The target, a bacterial Ig-like domain-containing protein: MKTIFESPAERPAPFDMRRALRARRVGSIWAVEHYDLFGRLKSLEPSIRNIVPDEGLDAYQDIMGNAATQITTWYVVLFESDTTPAAGHTYAVPVYTEVNAAIDEATRPEWVEAASSGGSITNSANKATFTFNATKTAYGAALVGGGSAPTTKGDTAGGGTLLCSVKFGTAKPVVSADVLKITVTLNATDVP

The starting design, a 64-residue minibinder: DKIFEFWLKIFYLISEDFLERYKESDDDKSEETKEEYESFLEIKKKFLDNADKYKKEEEKKKKQ

The site combined target helices (Met17, Leu21, Arg24, Tyr60, Ile63, Met64), strands (Trp74, Ile121, Leu186) and loops (around Phe15, Gln70 and Glu113 to Gly119). All edits were made in the binder, whose first helix and second helix are distinguished below. Structures and outcomes alike were computed, and no effect on binding was checked by experiment.

The first candidate was p.Ile3Asn, in the first helix. The starting design could not be placed reliably on the target, so the contacts of its Ile3 were unknown. The candidate was inferior by the score and was dropped. Its placement was also uncertain, leaving no structural explanation.

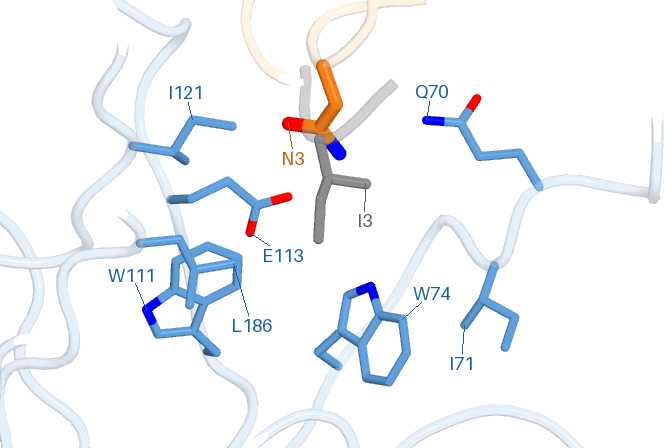
Close-up of p.Ile3Asn, with the old side chain in gray, the new one in orange, and target residues including Trp74, Trp111 and Leu186 in blue. Here and below, any dashes link polar atoms that lie close in one sampled model; only those that persist from model to model count as bonds in the text.

The edit p.Ser39Leu enlarged a second-helix serine whose partners were likewise unknown. It was predicted to bind worse, and the starting design stayed. Again no dependable binding mode emerged to suggest why.

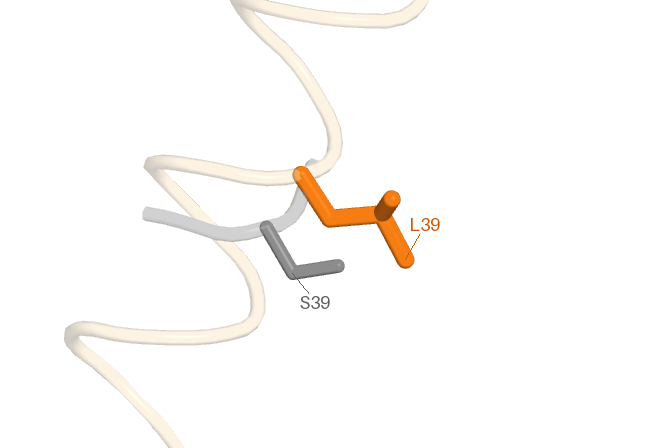
The p.Ser39Leu edit, with the old binder laid onto the new pose and no target residue near enough to draw.

Next, p.Ser25Lys put a positive charge on the first helix, at another serine without assignable contacts. This candidate was predicted to bind better and became the running best. The binder now had a defined placement, although its Lys25 made no consistent contact with the target. The benefit may have been indirect, perhaps because lysine favors a helix more than serine does.

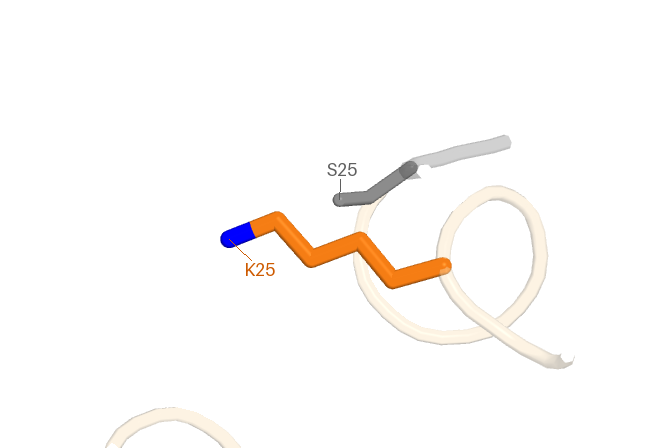
The p.Ser25Lys edit, with no target residue within drawing range.

The candidate p.Phe6Ala + p.Lys9Gly + p.Phe11Val + p.Ile14Tyr altered the first helix. Binder Phe6 had rested against target Ser116, Ser120, Ile121, Leu186 and Asn187, while binder Lys9 had no regular partner. Binder Phe11 had touched target Met17, and binder Ile14 had met target Met17, Ala20 and Leu21. The modelled interface deteriorated sharply, and the edits were discarded. The binder lost its defined placement. Reduced nonpolar packing, a helix-weakening glycine or crowding by tyrosine could each have contributed.

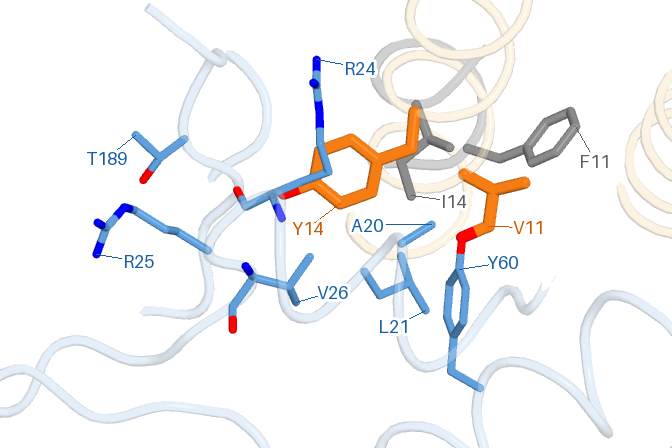
The p.Ile14Tyr and p.Phe11Val edits beside target Ala20, Leu21, Arg24 and Tyr60.

On the second helix, p.Glu36Leu replaced a glutamate that lay against target Phe15. The candidate was predicted to bind far worse and was set aside. It could no longer be positioned reliably. Leucine would ordinarily suit an aromatic neighbor, so that contact did not explain the loss; the negative charge may have mattered.

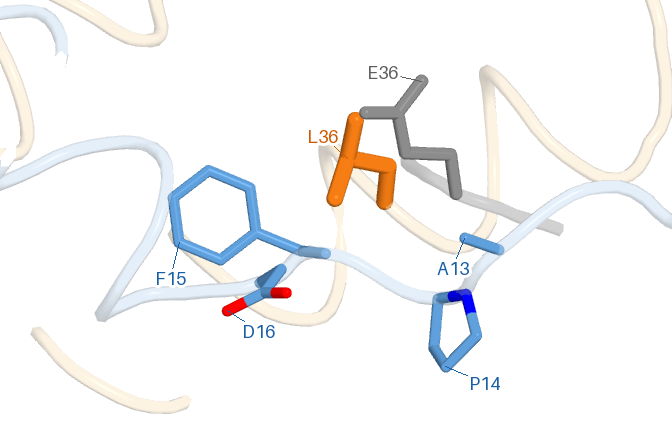
The p.Glu36Leu variant laid onto the earlier design's pose, near target Ala13, Pro14, Phe15 and Asp16.

In p.Asp1Ser + p.Leu13Met, the binder's terminal Asp1 had grazed target Thr72, and its first-helix Leu13 had leaned on target Arg24. The modelled interface improved, and both edits were carried forward. The serine sat more firmly against target Thr72, while the methionine kept target Arg24 and reached Thr189. Its longer, flexible chain may have helped, but neither edit was tested alone.

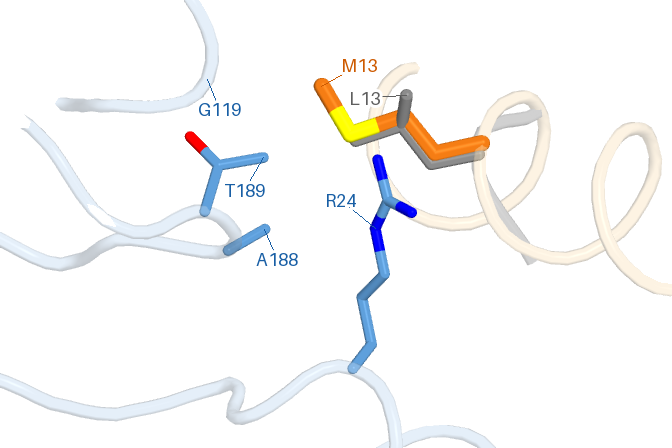
The p.Leu13Met edit with target Arg24, Gly119, Ala188 and Thr189.

The candidate p.Phe6Trp + p.Phe47Val changed an aromatic residue on each helix. Binder Phe6 had occupied the patch around target Gly119, Ile121 and Leu186, and binder Phe47 had covered target Met17, Tyr60, Met64 and Gly65. The pair was superior by the score and became the running best. The tryptophan kept the old contacts, added target Val26 and hydrogen-bonded to the backbone of target Gly119. The valine retained only target Met64, while binder Trp7 gained target Ile63. The indole NH, a donor that phenylalanine lacks, offered a plausible benefit, though reduced bulk at binder position 47 could also have helped.

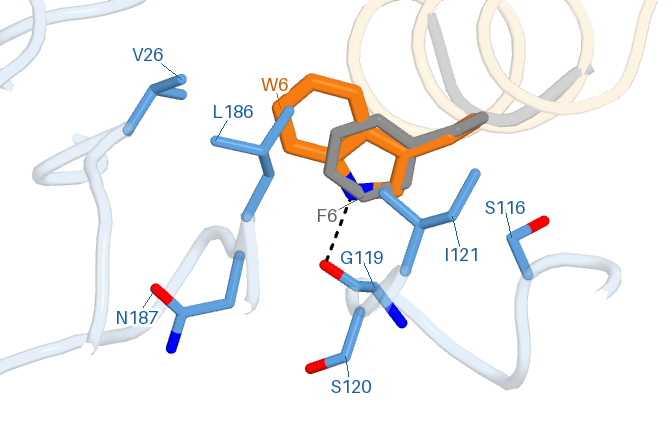
The p.Phe6Trp edit among target Val26, Gly119, Ile121 and Leu186.

Then p.Trp6Asn + p.Glu36Lys replaced that tryptophan and reversed the charge of the glutamate beside target Phe15. Predicted binding was much worse, so the running best stood. No trustworthy placement remained. Losing the large ring was probably costly, but binder position 36 had already proved sensitive by itself.

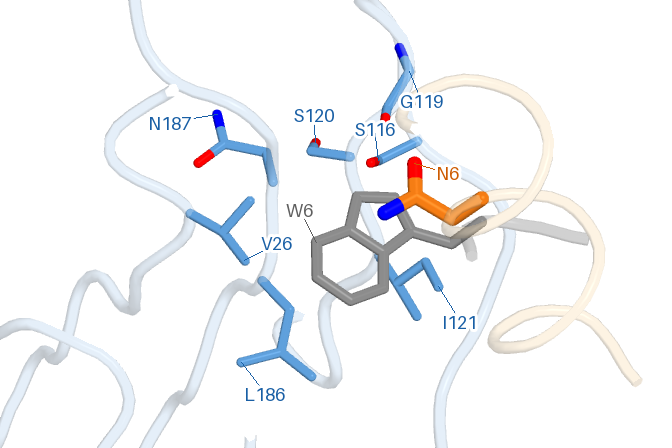
The p.Trp6Asn edit among target Val26, Ser116, Gly119 and Ile121.

With p.Ile3Phe, a ring replaced the isoleucine nestled against target Trp74 and Leu186. The candidate was inferior by the score and was not kept. The phenylalanine additionally reached target Tyr60, Ile63, Trp111 and Leu163. However, binder Ser1 and Lys2 lost their hydrogen bonds to target Gln70 and Glu113, respectively, and binder Trp6 lost target Val26. The ring seemed to win its contacts by shifting the start of the helix.

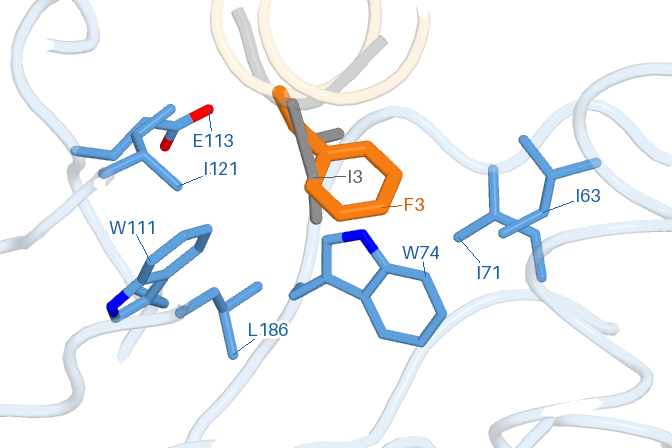
The p.Ile3Phe edit with target Ile63, Trp74, Trp111 and Leu186.

The edit p.Asn50Glu changed a second-helix asparagine that hydrogen-bonded to the backbone of target Met64 and touched target Ala67. The modelled interface deteriorated, and asparagine was retained. Glutamate touched both residues but lost the bond, and binder Tyr54 parted from target Ile63. A likely reason was that an amide can donate a hydrogen bond to a backbone carbonyl, whereas a carboxylate cannot.

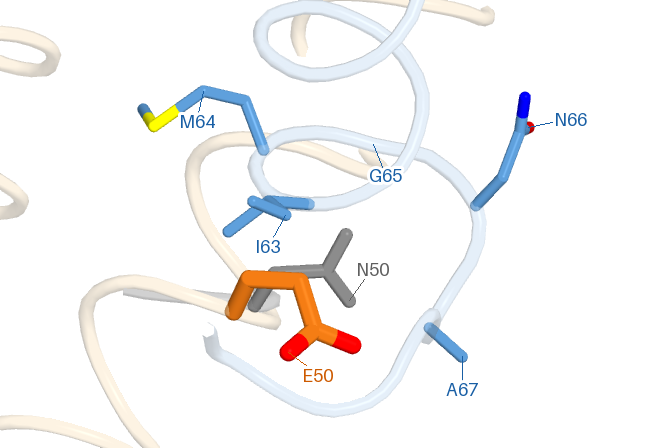
The p.Asn50Glu edit alongside target Ile63 through Ala67.

In p.Phe11Leu + p.Met13Gln, binder Phe11 had pressed against target Met17, with its backbone hydrogen-bonded to target Tyr60, and binder Met13 had contacted target Arg24 and Ala188. The candidate was far inferior by the score and was rejected. The leucine only brushed target Met17 and lacked the backbone bond, and the glutamine merely skimmed target Arg24 and Val191. Looser nonpolar packing was the probable cause, though each edit's share was unresolved.

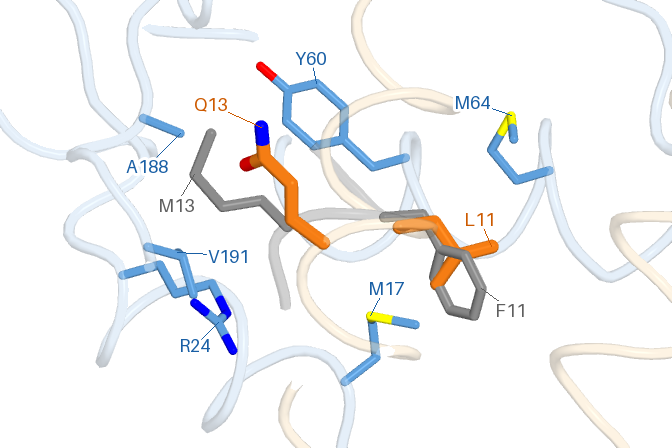
The p.Met13Gln and p.Phe11Leu edits with target Met17, Arg24, Tyr60 and Ala188.

The edit p.Ile43Val shortened a second-helix residue lying on target Phe15. Predicted binding was essentially unchanged, and the running best stayed. Valine touched target Phe15 and Met17, and binder Asp17 gained contact with target Arg24, but binder Ser1 lost its bond to target Gln70. These changes may have offset one another.

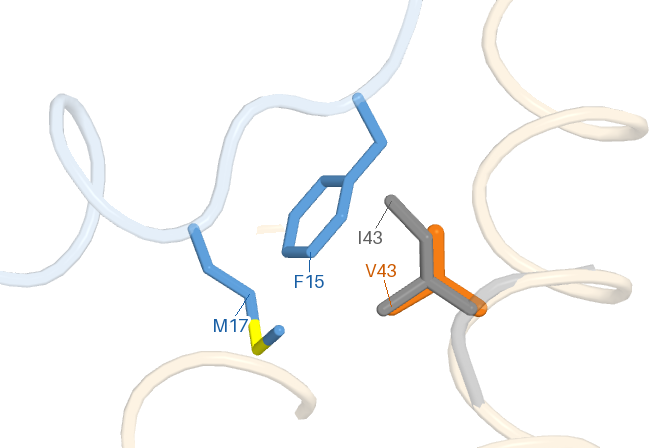
The p.Ile43Val edit beside target Phe15 and Met17.

On the first helix, p.Ile10Val trimmed an isoleucine in only glancing contact with target Leu21, Val26, Tyr60, Gly119 and Ala188. It was predicted to bind better and was adopted. Valine settled against target Tyr60 and Ala188, and binder Glu58 gained a hydrogen bond to target Gln70. Firmer contact from a smaller residue suggested a tight space that isoleucine had overfilled.

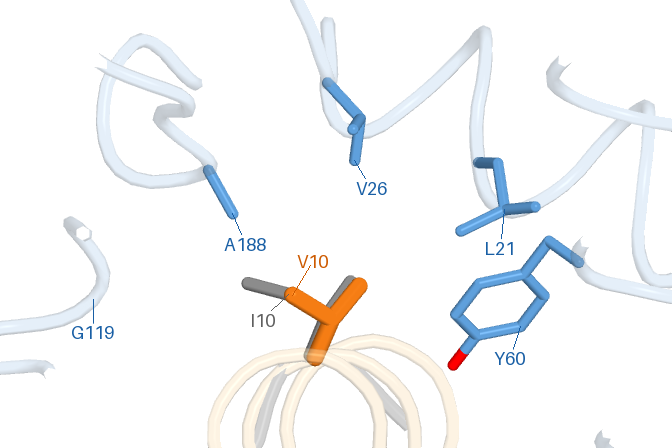
The p.Ile10Val edit among target Leu21, Val26, Tyr60 and Ala188.

The candidate p.Asp17Leu replaced a first-helix aspartate that formed a salt bridge with target Arg24. The modelled interface deteriorated severely, and aspartate stayed. The binder's placement became uncertain. Leucine cannot pair with arginine's charge, so the salt bridge appeared to be an important anchor.

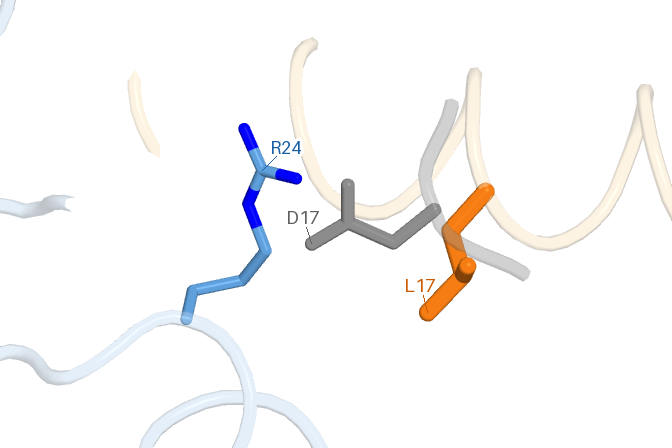
The p.Asp17Leu edit next to target Arg24.

Next, p.Val10Tyr exchanged the valine seated on target Tyr60 and Ala188 for an aromatic residue. It was predicted to bind far worse and was dropped. No reliable complex remained. This fitted the idea of a cramped space, since the predictions worsened with size from valine through isoleucine to tyrosine.

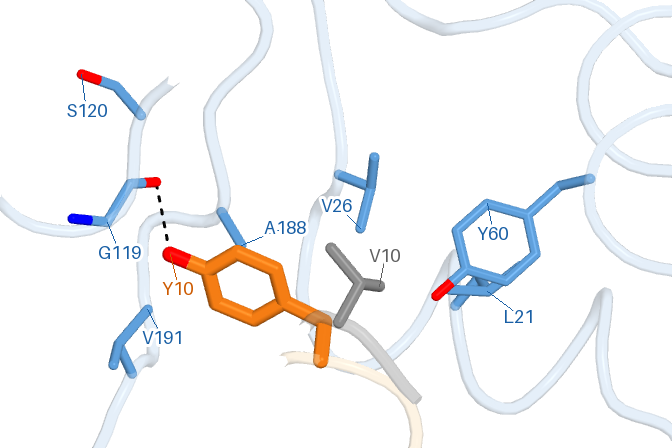
The p.Val10Tyr edit among target Leu21, Val26, Tyr60 and Ala188.

The edit p.Trp7Met replaced a first-helix tryptophan spanning target Ala59, Tyr60, Ile63, Met64 and Trp74. The candidate was superior by the score and became the running best. Methionine still lay against target Tyr60, Ile63 and Met64, and its backbone kept the hydrogen bond to that tyrosine. Binder Phe4 gained target Ile63, although binder Glu58 lost its bond to target Gln70. A flexible chain may have fitted this nonpolar patch more comfortably than a rigid ring.

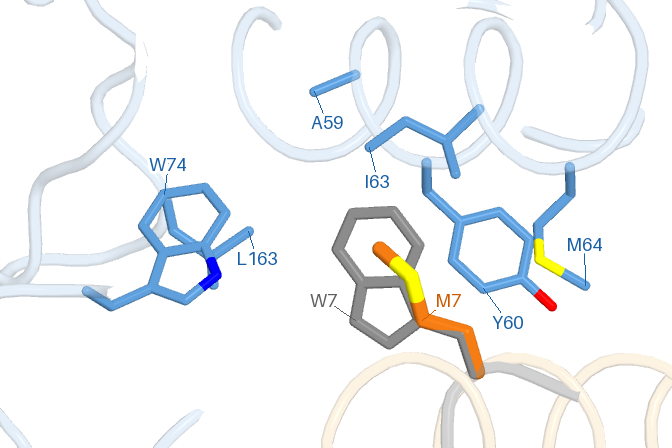
The p.Trp7Met edit with target Tyr60, Ile63, Met64 and Trp74.

The candidate p.Lys9Glu + p.Ile43Val + p.Lys53Arg + p.Tyr54Val involved both helices. Binder Lys9 had hydrogen-bonded to target Ser116, binder Ile43 and Tyr54 had touched target Phe15 and Gln70, respectively, and binder Lys53 had no lasting partner. The modelled interface improved, and all four edits were kept. The glutamate bonded to target Ser116 and the backbone of Gly119. Binder Val43 added target Met17, the arginine grazed target Ala67 and Ala68, and binder Val54 scarcely reached target Gln70. Elsewhere, binder Ile14 and Val47 gained target Met17, and binder Glu58 recovered its bond. A carboxylate could suit the loop's hydrogen-bond donors, but no single edit could be credited, and p.Ile43Val alone had earlier been neutral.

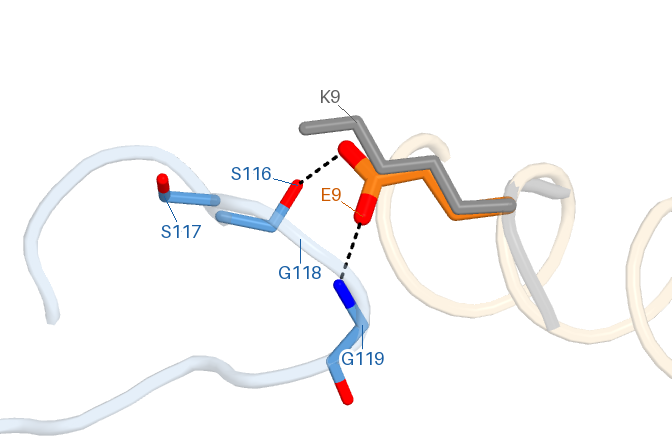
The p.Lys9Glu edit beside target Ser116 through Gly119.

In p.Glu9Asp + p.Glu58Lys, binder Glu9 had bonded to target Ser116 and Gly119, and binder Glu58 to target Gln70. The candidate was about level by the score, leaving the running best in place. The aspartate only brushed target Ser116, and the lysine found no stable partner. Losing these hydrogen bonds at little cost suggested that they contributed modestly, perhaps because water could satisfy the same groups.

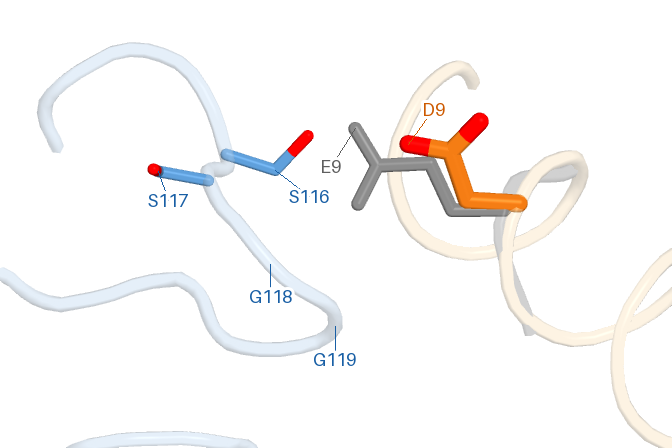
The p.Glu9Asp edit beside target Ser116 through Gly119.

The overall best was the candidate that added p.Lys9Glu + p.Ile43Val + p.Lys53Arg + p.Tyr54Val to the previously retained p.Asp1Ser + p.Phe6Trp + p.Trp7Met + p.Ile10Val + p.Leu13Met + p.Ser25Lys + p.Phe47Val. It was predicted to bind far better than the starting design, and its interface was modelled with confidence.

Its sequence: SKIFEWMLEVFYMISEDFLERYKEKDDDKSEETKEEYESFLEVKKKVLDNADRVKKEEEKKKKQ

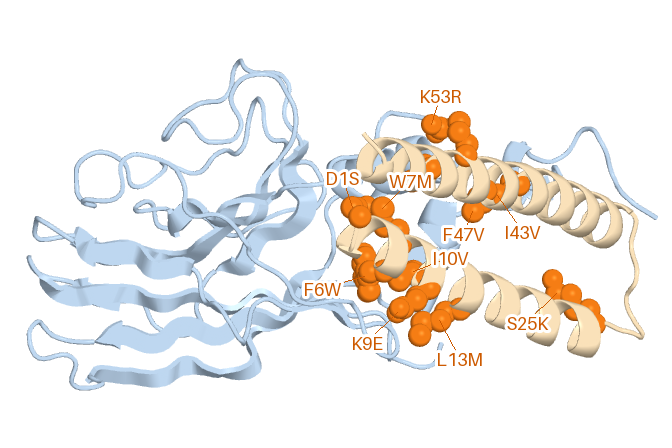
The whole final complex, with the target pale blue, the binder pale orange, and side chains that differ from the start as orange spheres.

Against this target, the predictions favored a first helix with a nonpolar face of well-matched sizes. Binder position 6 suited a large aromatic residue, with tryptophan reaching the backbone of target Gly119. Position 3 suited isoleucine against target Trp74, position 7 a flexible methionine against target Tyr60, Ile63 and Met64, and position 10 a small valine. Binder Phe11, Met13 and Ile14 completed that face, though they were tested only in combinations. On the second helix, valines at 43 and 47 sufficed against target Phe15, Met17 and Met64.

The best-supported polar contacts were binder Asp17 with target Arg24 and binder Asn50 with the target backbone around Met64; those from binder positions 9 and 58 appeared dispensable. The predictions also preferred binder Lys25, Glu36 and Ser39 to the alternatives tried, for reasons the contacts left unclear. They disfavored aromatic bulk at binder positions 3 and 10, leucine in place of the acids at 17 and 36, a carboxylate at 50, and combinations that removed the rings at 6 or 11.